# Reading a nanobody interface on a MazF-like toxin

A tryptophan, its broad aromatic side chain projecting from a β-strand, was the landmark of this binding site. It belonged to the target, a PemK-like, MazF-like toxin of a type II toxin-antitoxin system, against which a series of nanobody variants was ranked. All structures and binding effects described here were predicted by computation, and none was measured in an experiment.

Target sequence: MTDEDPVYDRGDVVYGDDPFKGEEDARPWVIISNHGDKPFHGEQYIALTLTTKSWMDGLIEIPETAWIRGGTPDKSRIVPWGVQSIDADDIEFWQGTVDEQILDEAIAALIDEIADETTVDEDN

Starting nanobody: QVQLVESGGGLVQAGGSLRLSCAASGSTFIILEMGWYRQAPGKQRELVAAITLGGRTEYADSVKGRFTISRGNAKNTVYLQMNSLSVEDTAVYYCAALVPTFRYPPWGEESYQYWGQGTQVTVSS

Folding the sequences together gives this model.
Amino acid sequence: MTDEDPVYDRGDVVYGDDPFKGEEDARPWVIISNHGDKPFHGEQYIALTLTTKSWMDGLIEIPETAWIRGGTPDKSRIVPWGVQSIDADDIEFWQGTVDEQILDEAIAALIDEIADETTVDEDN
Amino acid sequence: QVQLVESGGGLVQAGGSLRLSCAASGSTFIILEMGWYRQAPGKQRELVAAITLGGRTEYADSVKGRFTISRGNAKNTVYLQMNSLSVEDTAVYYCAALVPTFRYPPWGEESYQYWGQGTQVTVSS
Repeated sequence: MTDEDPVYDRGDVVYGDDPFKGEEDARPWVIISNHGDKPFHGEQYIALTLTTKSWMDGLIEIPETAWIRGGTPDKSRIVPWGVQSIDADDIEFWQGTVDEQILDEAIAALIDEIADETTVDEDN
Repeated sequence: QVQLVESGGGLVQAGGSLRLSCAASGSTFIILEMGWYRQAPGKQRELVAAITLGGRTEYADSVKGRFTISRGNAKNTVYLQMNSLSVEDTAVYYCAALVPTFRYPPWGEESYQYWGQGTQVTVSS
């Protein structure tokens, strides 16, 4: 009935295990999935990792004003190609929430990483 | 455990300025948000200003343009610069802090797990 465990929303930043790196390698993730019509609502989330590294091209900076709540100790950037499915049970804590503008930018960048540039001509 | 220690309170004449400080100690946890609340005699405690670890600020309407909240270099200290003080600013000012939590915290005062003892600010006319 009343859910004792939290259900995180798009834009929430959580700290949790990396599903491919094992139990000792927790890191921050920004949730990009919603709870609506997705399978496994509240049990799994689609998320992008955050990094403090600045030397890679294509990272999405999170300006100070974009943190609605919380934040990270050092300036963090969203890694658009760092997408994972995160089990709710692997989330250790909530760390903050970013605004919708930054989230939309990150999602657009993820889509650019996976879009096939040659498919637009298929219907000719 | 996080301990919060306020300083900088005191007696000041109307139109004057005061700077409050709050230092957090006793824990290695990251402080996600810090804020100032105040309570005047016979009134409910109210938000004055808050700042996230990311740098976003929020102010009560009654203090906008007069008060400025900021965080120190180590992110474990918060300051409240109070300018153009009036008698209506007389209150006990409390520092509060939010640390990482498993549950999404509520909005407002209830989200803060740690509170200072308070420091008195008295504005004379």

Residues are numbered sequentially along each chain, without an antibody numbering scheme. All three of the nanobody's binding loops met the target at the start. In CDR1, Leu32 lay against the landmark, target Trp94, and Glu33 formed a salt bridge with target Arg69. CDR2 followed the target loop from Trp67 to Pro73, while CDR3 reached target Tyr8, Arg69, Phe93 and Trp94.

Each step made replacements in the reference, meaning the best-ranked nanobody so far, and was compared with it.

## 1. Arg103Met and Trp107Glu

The CDR3 replacements Arg103Met and Trp107Glu together ranked about the same as the reference and were not kept. Arg103 had only grazed target Asp5 and Pro6, whereas methionine rested against Glu4 and Pro6. Trp107 had leaned on target Arg69, but glutamate found no steady partner, and the backbone of binder Pro106 lost its hydrogen bond to that arginine. These contacts may have mattered little, or gains and losses may have cancelled.

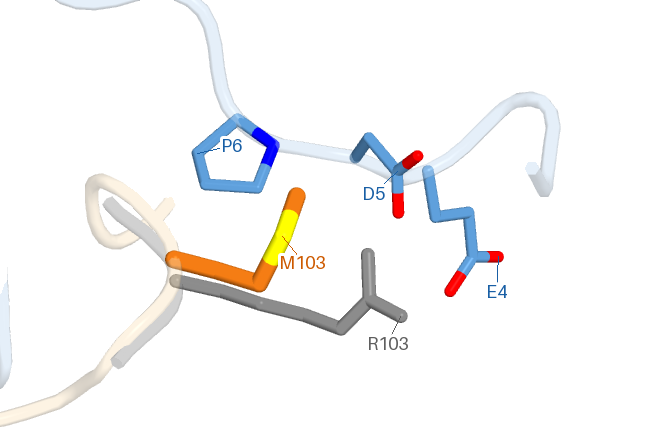
Arg103Met beside target Glu4, Asp5 and Pro6, with the old side chain in gray, the new one in orange and target residues in blue. Each close-up shows one of several predicted models, with close polar atoms joined by dashes; some don't hold up in repeat predictions, and the text doesn't count them.

## 2. Leu53Tyr

Leu53Tyr, in CDR2, ranked far worse and was discarded. Leucine had fitted against target Gly71, Thr72 and Pro73 while its backbone bonded to that of Gly70. The tyrosine variant could not be placed reliably on the target, so its contacts were unknown. A long, rigid aromatic side chain may have been too large for a spot where the backbones ran so close.

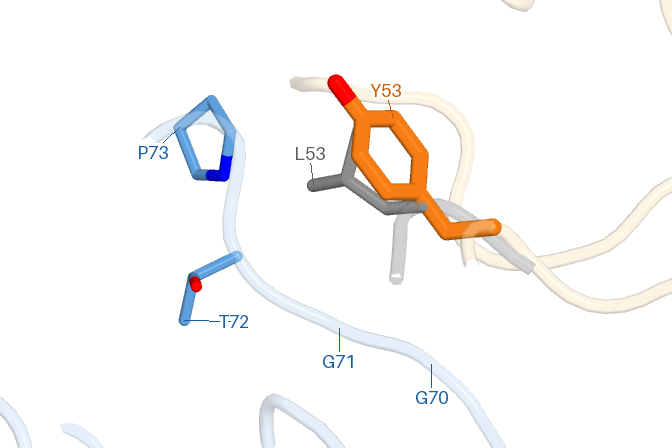
Leu53Tyr with target Gly70, Gly71, Thr72 and Pro73.

## 3. Phe102Ile

With Phe102Ile in CDR3, the ranking hardly moved, and the reference stood. Isoleucine preserved the hydrogen bond from this position's backbone to target Tyr8 and added contact with target Pro6 and Ile91. Meanwhile, binder Leu98 came away from target Trp94. The new hydrophobic contacts brought no net advantage.

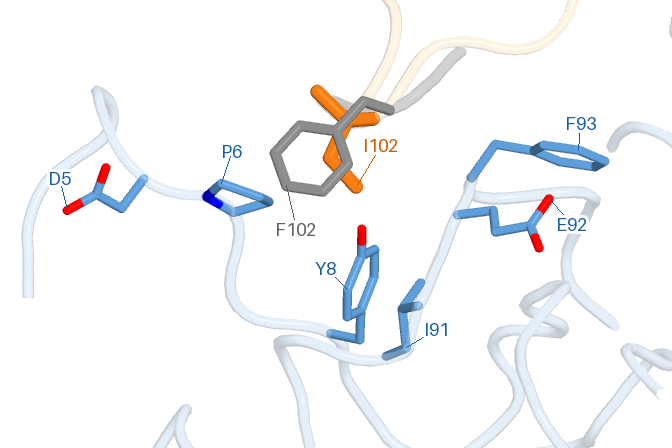
Phe102Ile among target residues including Pro6, Tyr8 and Ile91.

## 4. Phe102Tyr and Pro106Gln

Pairing Phe102Tyr with Pro106Gln in CDR3 gave a design that ranked roughly level with the reference, and neither was retained. Tyrosine kept the backbone bond to target Tyr8 and touched Pro6. Glutamine met target Met1 but lacked proline's backbone bond to Arg69. Nearby, binder Arg103 reached target Asp3, and binder Tyr104 hydrogen-bonded to target Asp12. Position 102 appeared tolerant, perhaps because its bond to Tyr8 required no particular side chain.

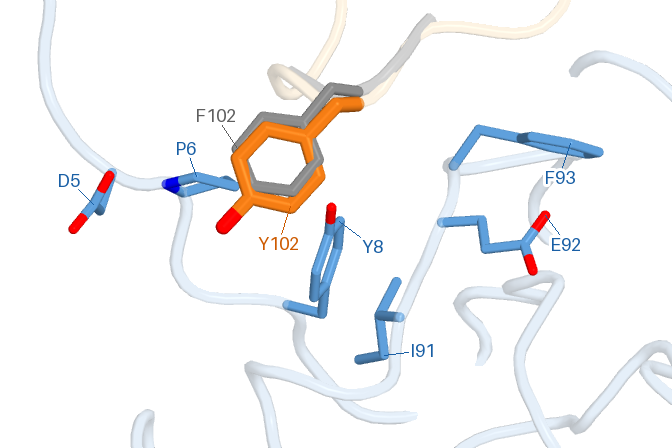
Phe102Tyr with target Pro6, Tyr8, Ile91 and neighboring residues.

## 5. Thr52Ile

Thr52Ile, in CDR2, ranked far better and became the reference. Threonine had contacted target Arg69 and Gly70, and isoleucine extended this to Trp67. Binder Arg56 also gained a hydrogen bond to the Trp67 backbone, although binder Glu33 and Leu98 lost their packing against target Arg69 and Trp94, respectively.

Threonine and isoleucine both branch at the β-carbon, but isoleucine is larger and has no hydroxyl. It probably made a better partner for the tryptophan ring and the hydrocarbon stem of the arginine.

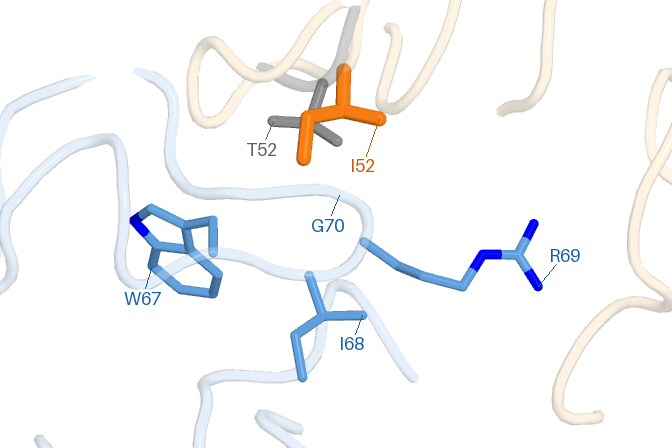
Thr52Ile next to target Trp67, Ile68, Arg69 and Gly70.

## 6. Tyr104Ile and Pro105Asp

The design carrying Tyr104Ile and Pro105Asp in CDR3 ranked worse and was set aside. Both original residues had lain against target Trp94. Isoleucine still did, and also reached target Tyr8, but aspartate left the tryptophan while keeping a backbone bond to target Arg69. Binder Arg56 and Pro106 lost hydrogen bonds to the target, though binder Glu33 and Leu98 recovered their packing. Exchanging a rigid, nonpolar proline for a charged residue could have unsettled the loop, but neither replacement was tested alone.

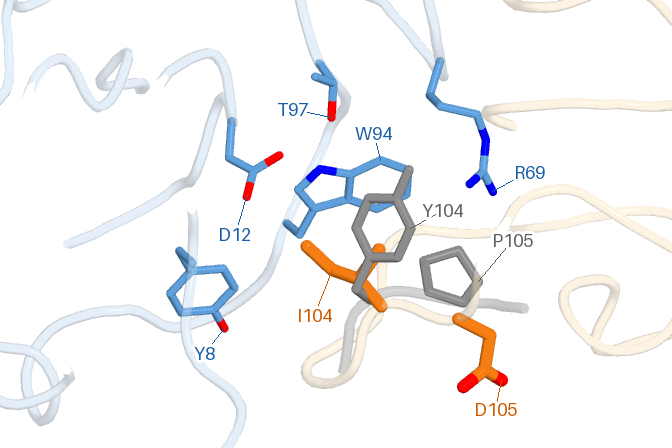
Tyr104Ile and Pro105Asp with target Tyr8, Asp12, Arg69, Trp94 and Thr97.

## 7. Thr101Phe

Thr101Phe, in CDR3, ranked worse, leaving the reference unchanged. Threonine and phenylalanine made the same backbone-to-backbone hydrogen bond with target Trp94, so the contacts did not explain the drop. One possibility is that β-branched threonine better supported the extended shape that suits pairing with a strand.

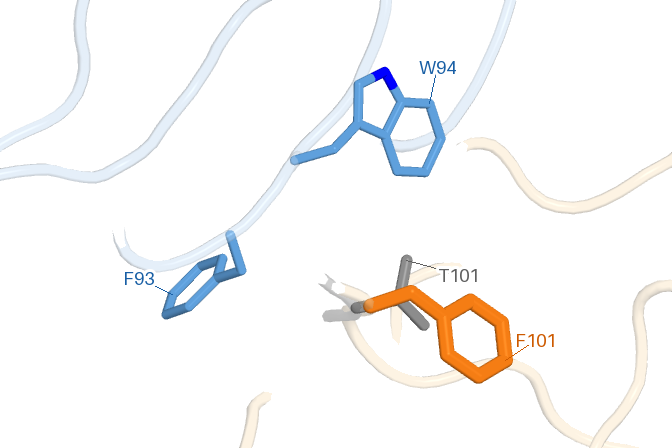
Thr101Phe alongside target Phe93 and Trp94.

## 8. Phe102Lys and Trp107Pro

Together, Phe102Lys and Trp107Pro in CDR3 ranked better, and both were carried forward. Lysine retained the backbone bond to target Tyr8 but, in this model, lacked phenylalanine's contact with Pro6. Trp107 had covered target Ile68 and Arg69, whereas proline merely brushed Arg69, which now formed a hydrogen bond with binder Ser111.

Lysine may have suited the target's acidic N-terminal region, and proline may have stiffened CDR3. Their separate contributions were unresolved.

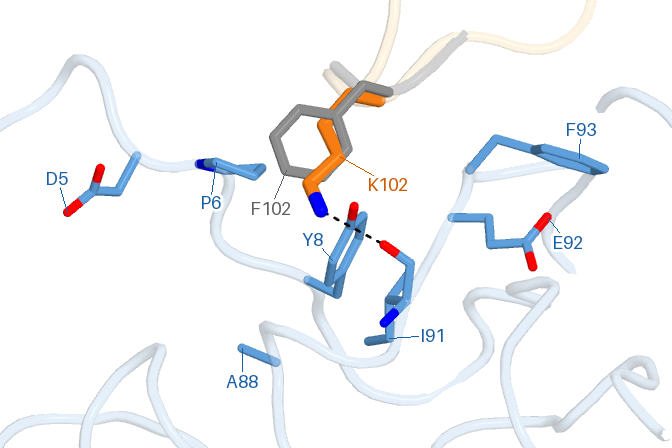
Phe102Lys amid target residues including Asp5, Pro6, Tyr8 and Glu92.

## 9. Leu53His and Pro100Trp

Combining Leu53His in CDR2 with Pro100Trp in CDR3 produced a design that ranked far worse and was dropped. Leucine had sat against target Gly71 to Pro73, and proline against target Phe93. No dependable arrangement of the new complex emerged. Either ring could have disrupted a close fit, histidine through its polarity and shape or tryptophan through its bulk.

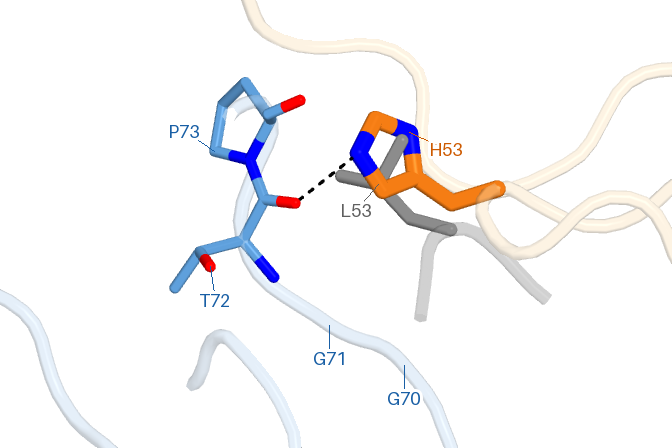
Leu53His with the target segment from Gly70 to Pro73.

## 10. Ile52Thr

Ile52Thr, which restored the starting CDR2 residue, ranked worse, so isoleucine stayed. Threonine touched target Arg69 and Gly70 but not Trp67, which isoleucine had reached. Binder Pro105 lost its backbone bond to Arg69, and added packing by binder Glu33 and Arg56 did not compensate. This agreed with step 5 and supported the inference that nonpolar contact with Trp67 was useful.

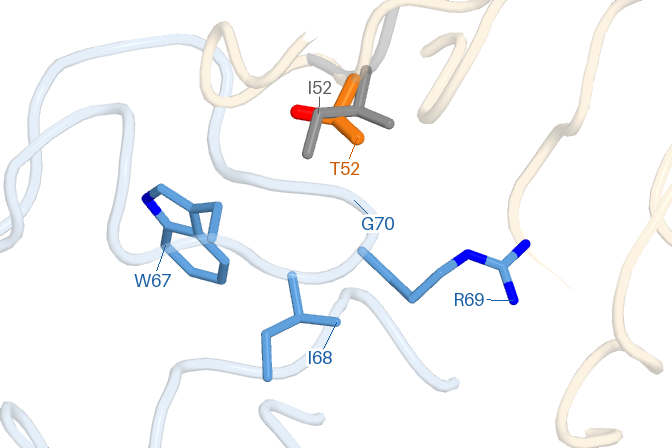
Ile52Thr beside the target stretch from Trp67 to Gly70.

## 11. Arg56Trp and Lys102Phe

Arg56Trp in CDR2 and Lys102Phe in CDR3 ranked worse as a pair and were not adopted. Arginine had hydrogen-bonded to the backbones of target Thr65 and Trp67, while tryptophan made only glancing contact with Trp67. Position 102 kept its backbone bond to target Tyr8. Binder Leu98 regained target Trp94, but binder Pro105 lost its bond to target Arg69. The cost may have come from the missing hydrogen bonds or from removing positive charges near an acidic target.

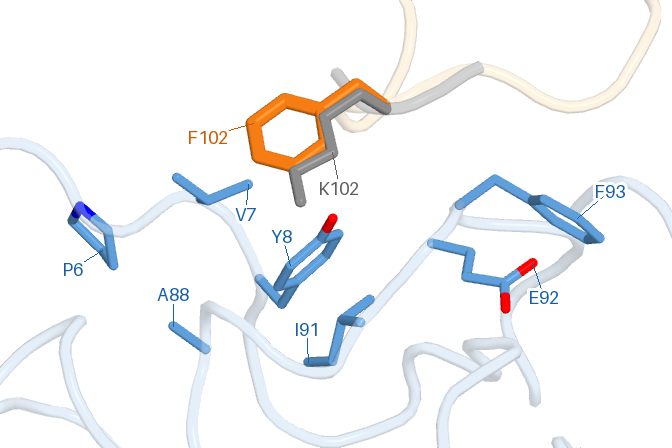
Lys102Phe with target residues including Pro6, Val7, Tyr8 and Glu92.

## 12. Arg56Met and Tyr104Arg

With Arg56Met in CDR2 and Tyr104Arg in CDR3, the nanobody ranked better and became the new reference. Methionine exchanged arginine's hydrogen bonds for packing against Glu64 and Thr65 in a target helix. Arg104 stayed against target Trp94, as tyrosine had, and added salt bridges to target Asp9 and Asp12.

Arginine can lie along an aromatic ring while presenting its charged tip to carboxylates. That made it a plausible source of the gain, although methionine could also have contributed.

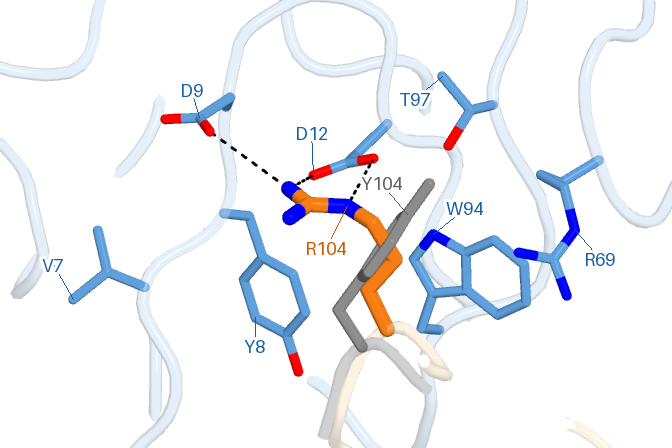
Tyr104Arg among target residues including Asp9, Asp12 and Trp94.

## 13. Leu53His and Pro106Trp

Leu53His in CDR2, this time with Pro106Trp in CDR3, ranked far worse and was rejected. Histidine touched target Gly70 to Thr72 and bonded to the Thr72 backbone, but lost leucine's backbone bond with Gly70 and its contact with Pro73. Binder Glu33 also lost its bond to Gly70, and binder Ile52 separated from target Trp67 and Arg69.

Tryptophan, like proline before it, scarcely reached target Arg69. The pattern therefore suggested that histidine had displaced CDR2, though this step did not isolate it.

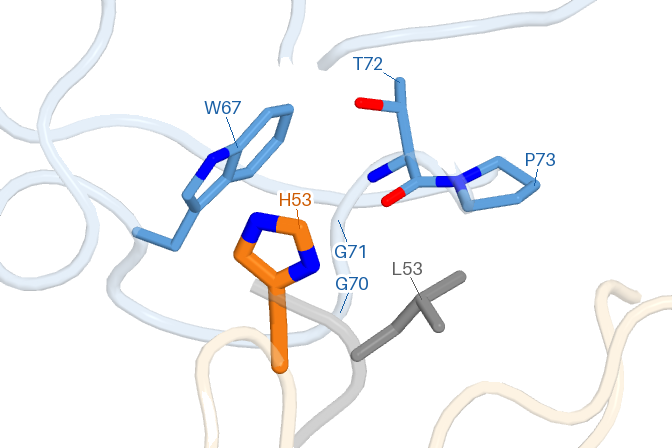
Leu53His with target Trp67 and Gly70 through Pro73.

## 14. Gly54Asn and Gly55Asn

The adjacent CDR2 replacements Gly54Asn and Gly55Asn ranked far worse, and both glycines remained. Asn54 touched target Glu64 instead of bonding to the Gly70 backbone. Gly55 had skimmed Glu64, while Asn55 made no lasting contact. Binder Leu53 also lost its bond to target Gly70, and binder Ile52 left Arg69, despite new contacts in CDR1 and CDR3. Glycine permits tight turns and close approaches, and this loop probably relied on that freedom at one or both positions.

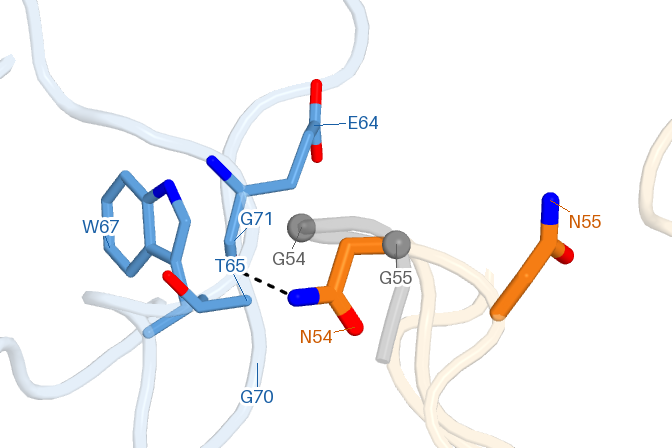
Gly54Asn and Gly55Asn with target Glu64, Thr65, Trp67, Gly70 and Gly71.

## 15. Gly55Glu and Pro106Ala

The variant with Gly55Glu in CDR2 and Pro106Ala in CDR3 ranked far worse and was not kept. Where glycine had lightly touched target Glu64, glutamate pressed a negative charge against it. Alanine, like proline, stayed at the fringe of target Arg69, and binder Lys102 lost a contact it had made with target Pro6 in the reference. Charge repulsion was a likely cause, but since step 14 also removed Gly55, lost backbone freedom may have mattered too.

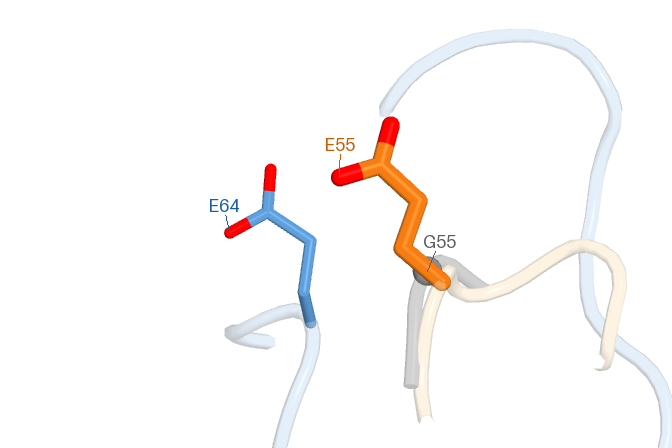
Gly55Glu beside target Glu64.

## The resulting design

The design from step 12 was the best overall. It carried Thr52Ile, Arg56Met, Phe102Lys, Tyr104Arg and Trp107Pro, ranked far better than the start, and had a confidently predicted interface.

Final nanobody: QVQLVESGGGLVQAGGSLRLSCAASGSTFIILEMGWYRQAPGKQRELVAAIILGGMTEYADSVKGRFTISRGNAKNTVYLQMNSLSVEDTAVYYCAALVPTKRRPPPGEESYQYWGQGTQVTVSS

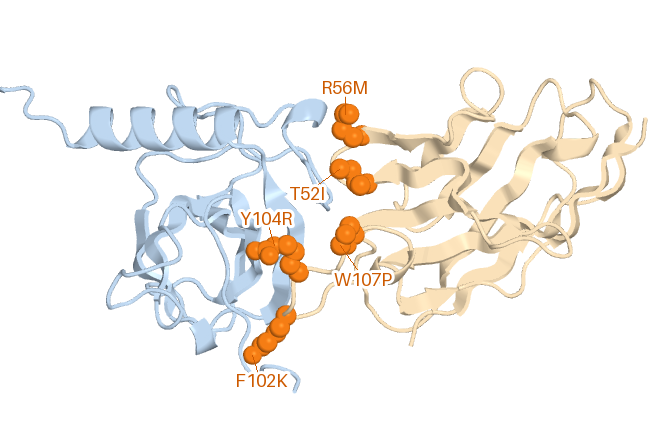
The whole final complex, with the target in pale blue, the nanobody in pale orange and side chains that differ from the start as orange spheres.

## What this target wants from a binder

Along the target loop from Trp67 to Pro73, the predictions favored a closely fitted CDR2. This meant nonpolar isoleucine at 52, leucine at 53 and glycines at 54 and 55, with the backbones of 53 and 54 bonded to target Gly70. Binder Glu33, which was never varied, supplied the salt bridge to target Arg69.

Around target Phe93 and Trp94, the favored design kept binder Leu32, prolines at 100 and 105, and threonine at 101 pairing with the strand. Arginine at 104, reaching target Asp9 and Asp12, was favored jointly with methionine at 56. Lysine at the otherwise tolerant position 102 was favored jointly with proline at 107.

The predictions argued against tyrosine or histidine at 53, threonine at 52 and phenylalanine at 101. With less certainty about individual causes, they also disfavored tryptophan at 56 or 100, isoleucine at 104 with aspartate at 105, and replacing the CDR2 glycines, including with an acidic side chain facing target Glu64.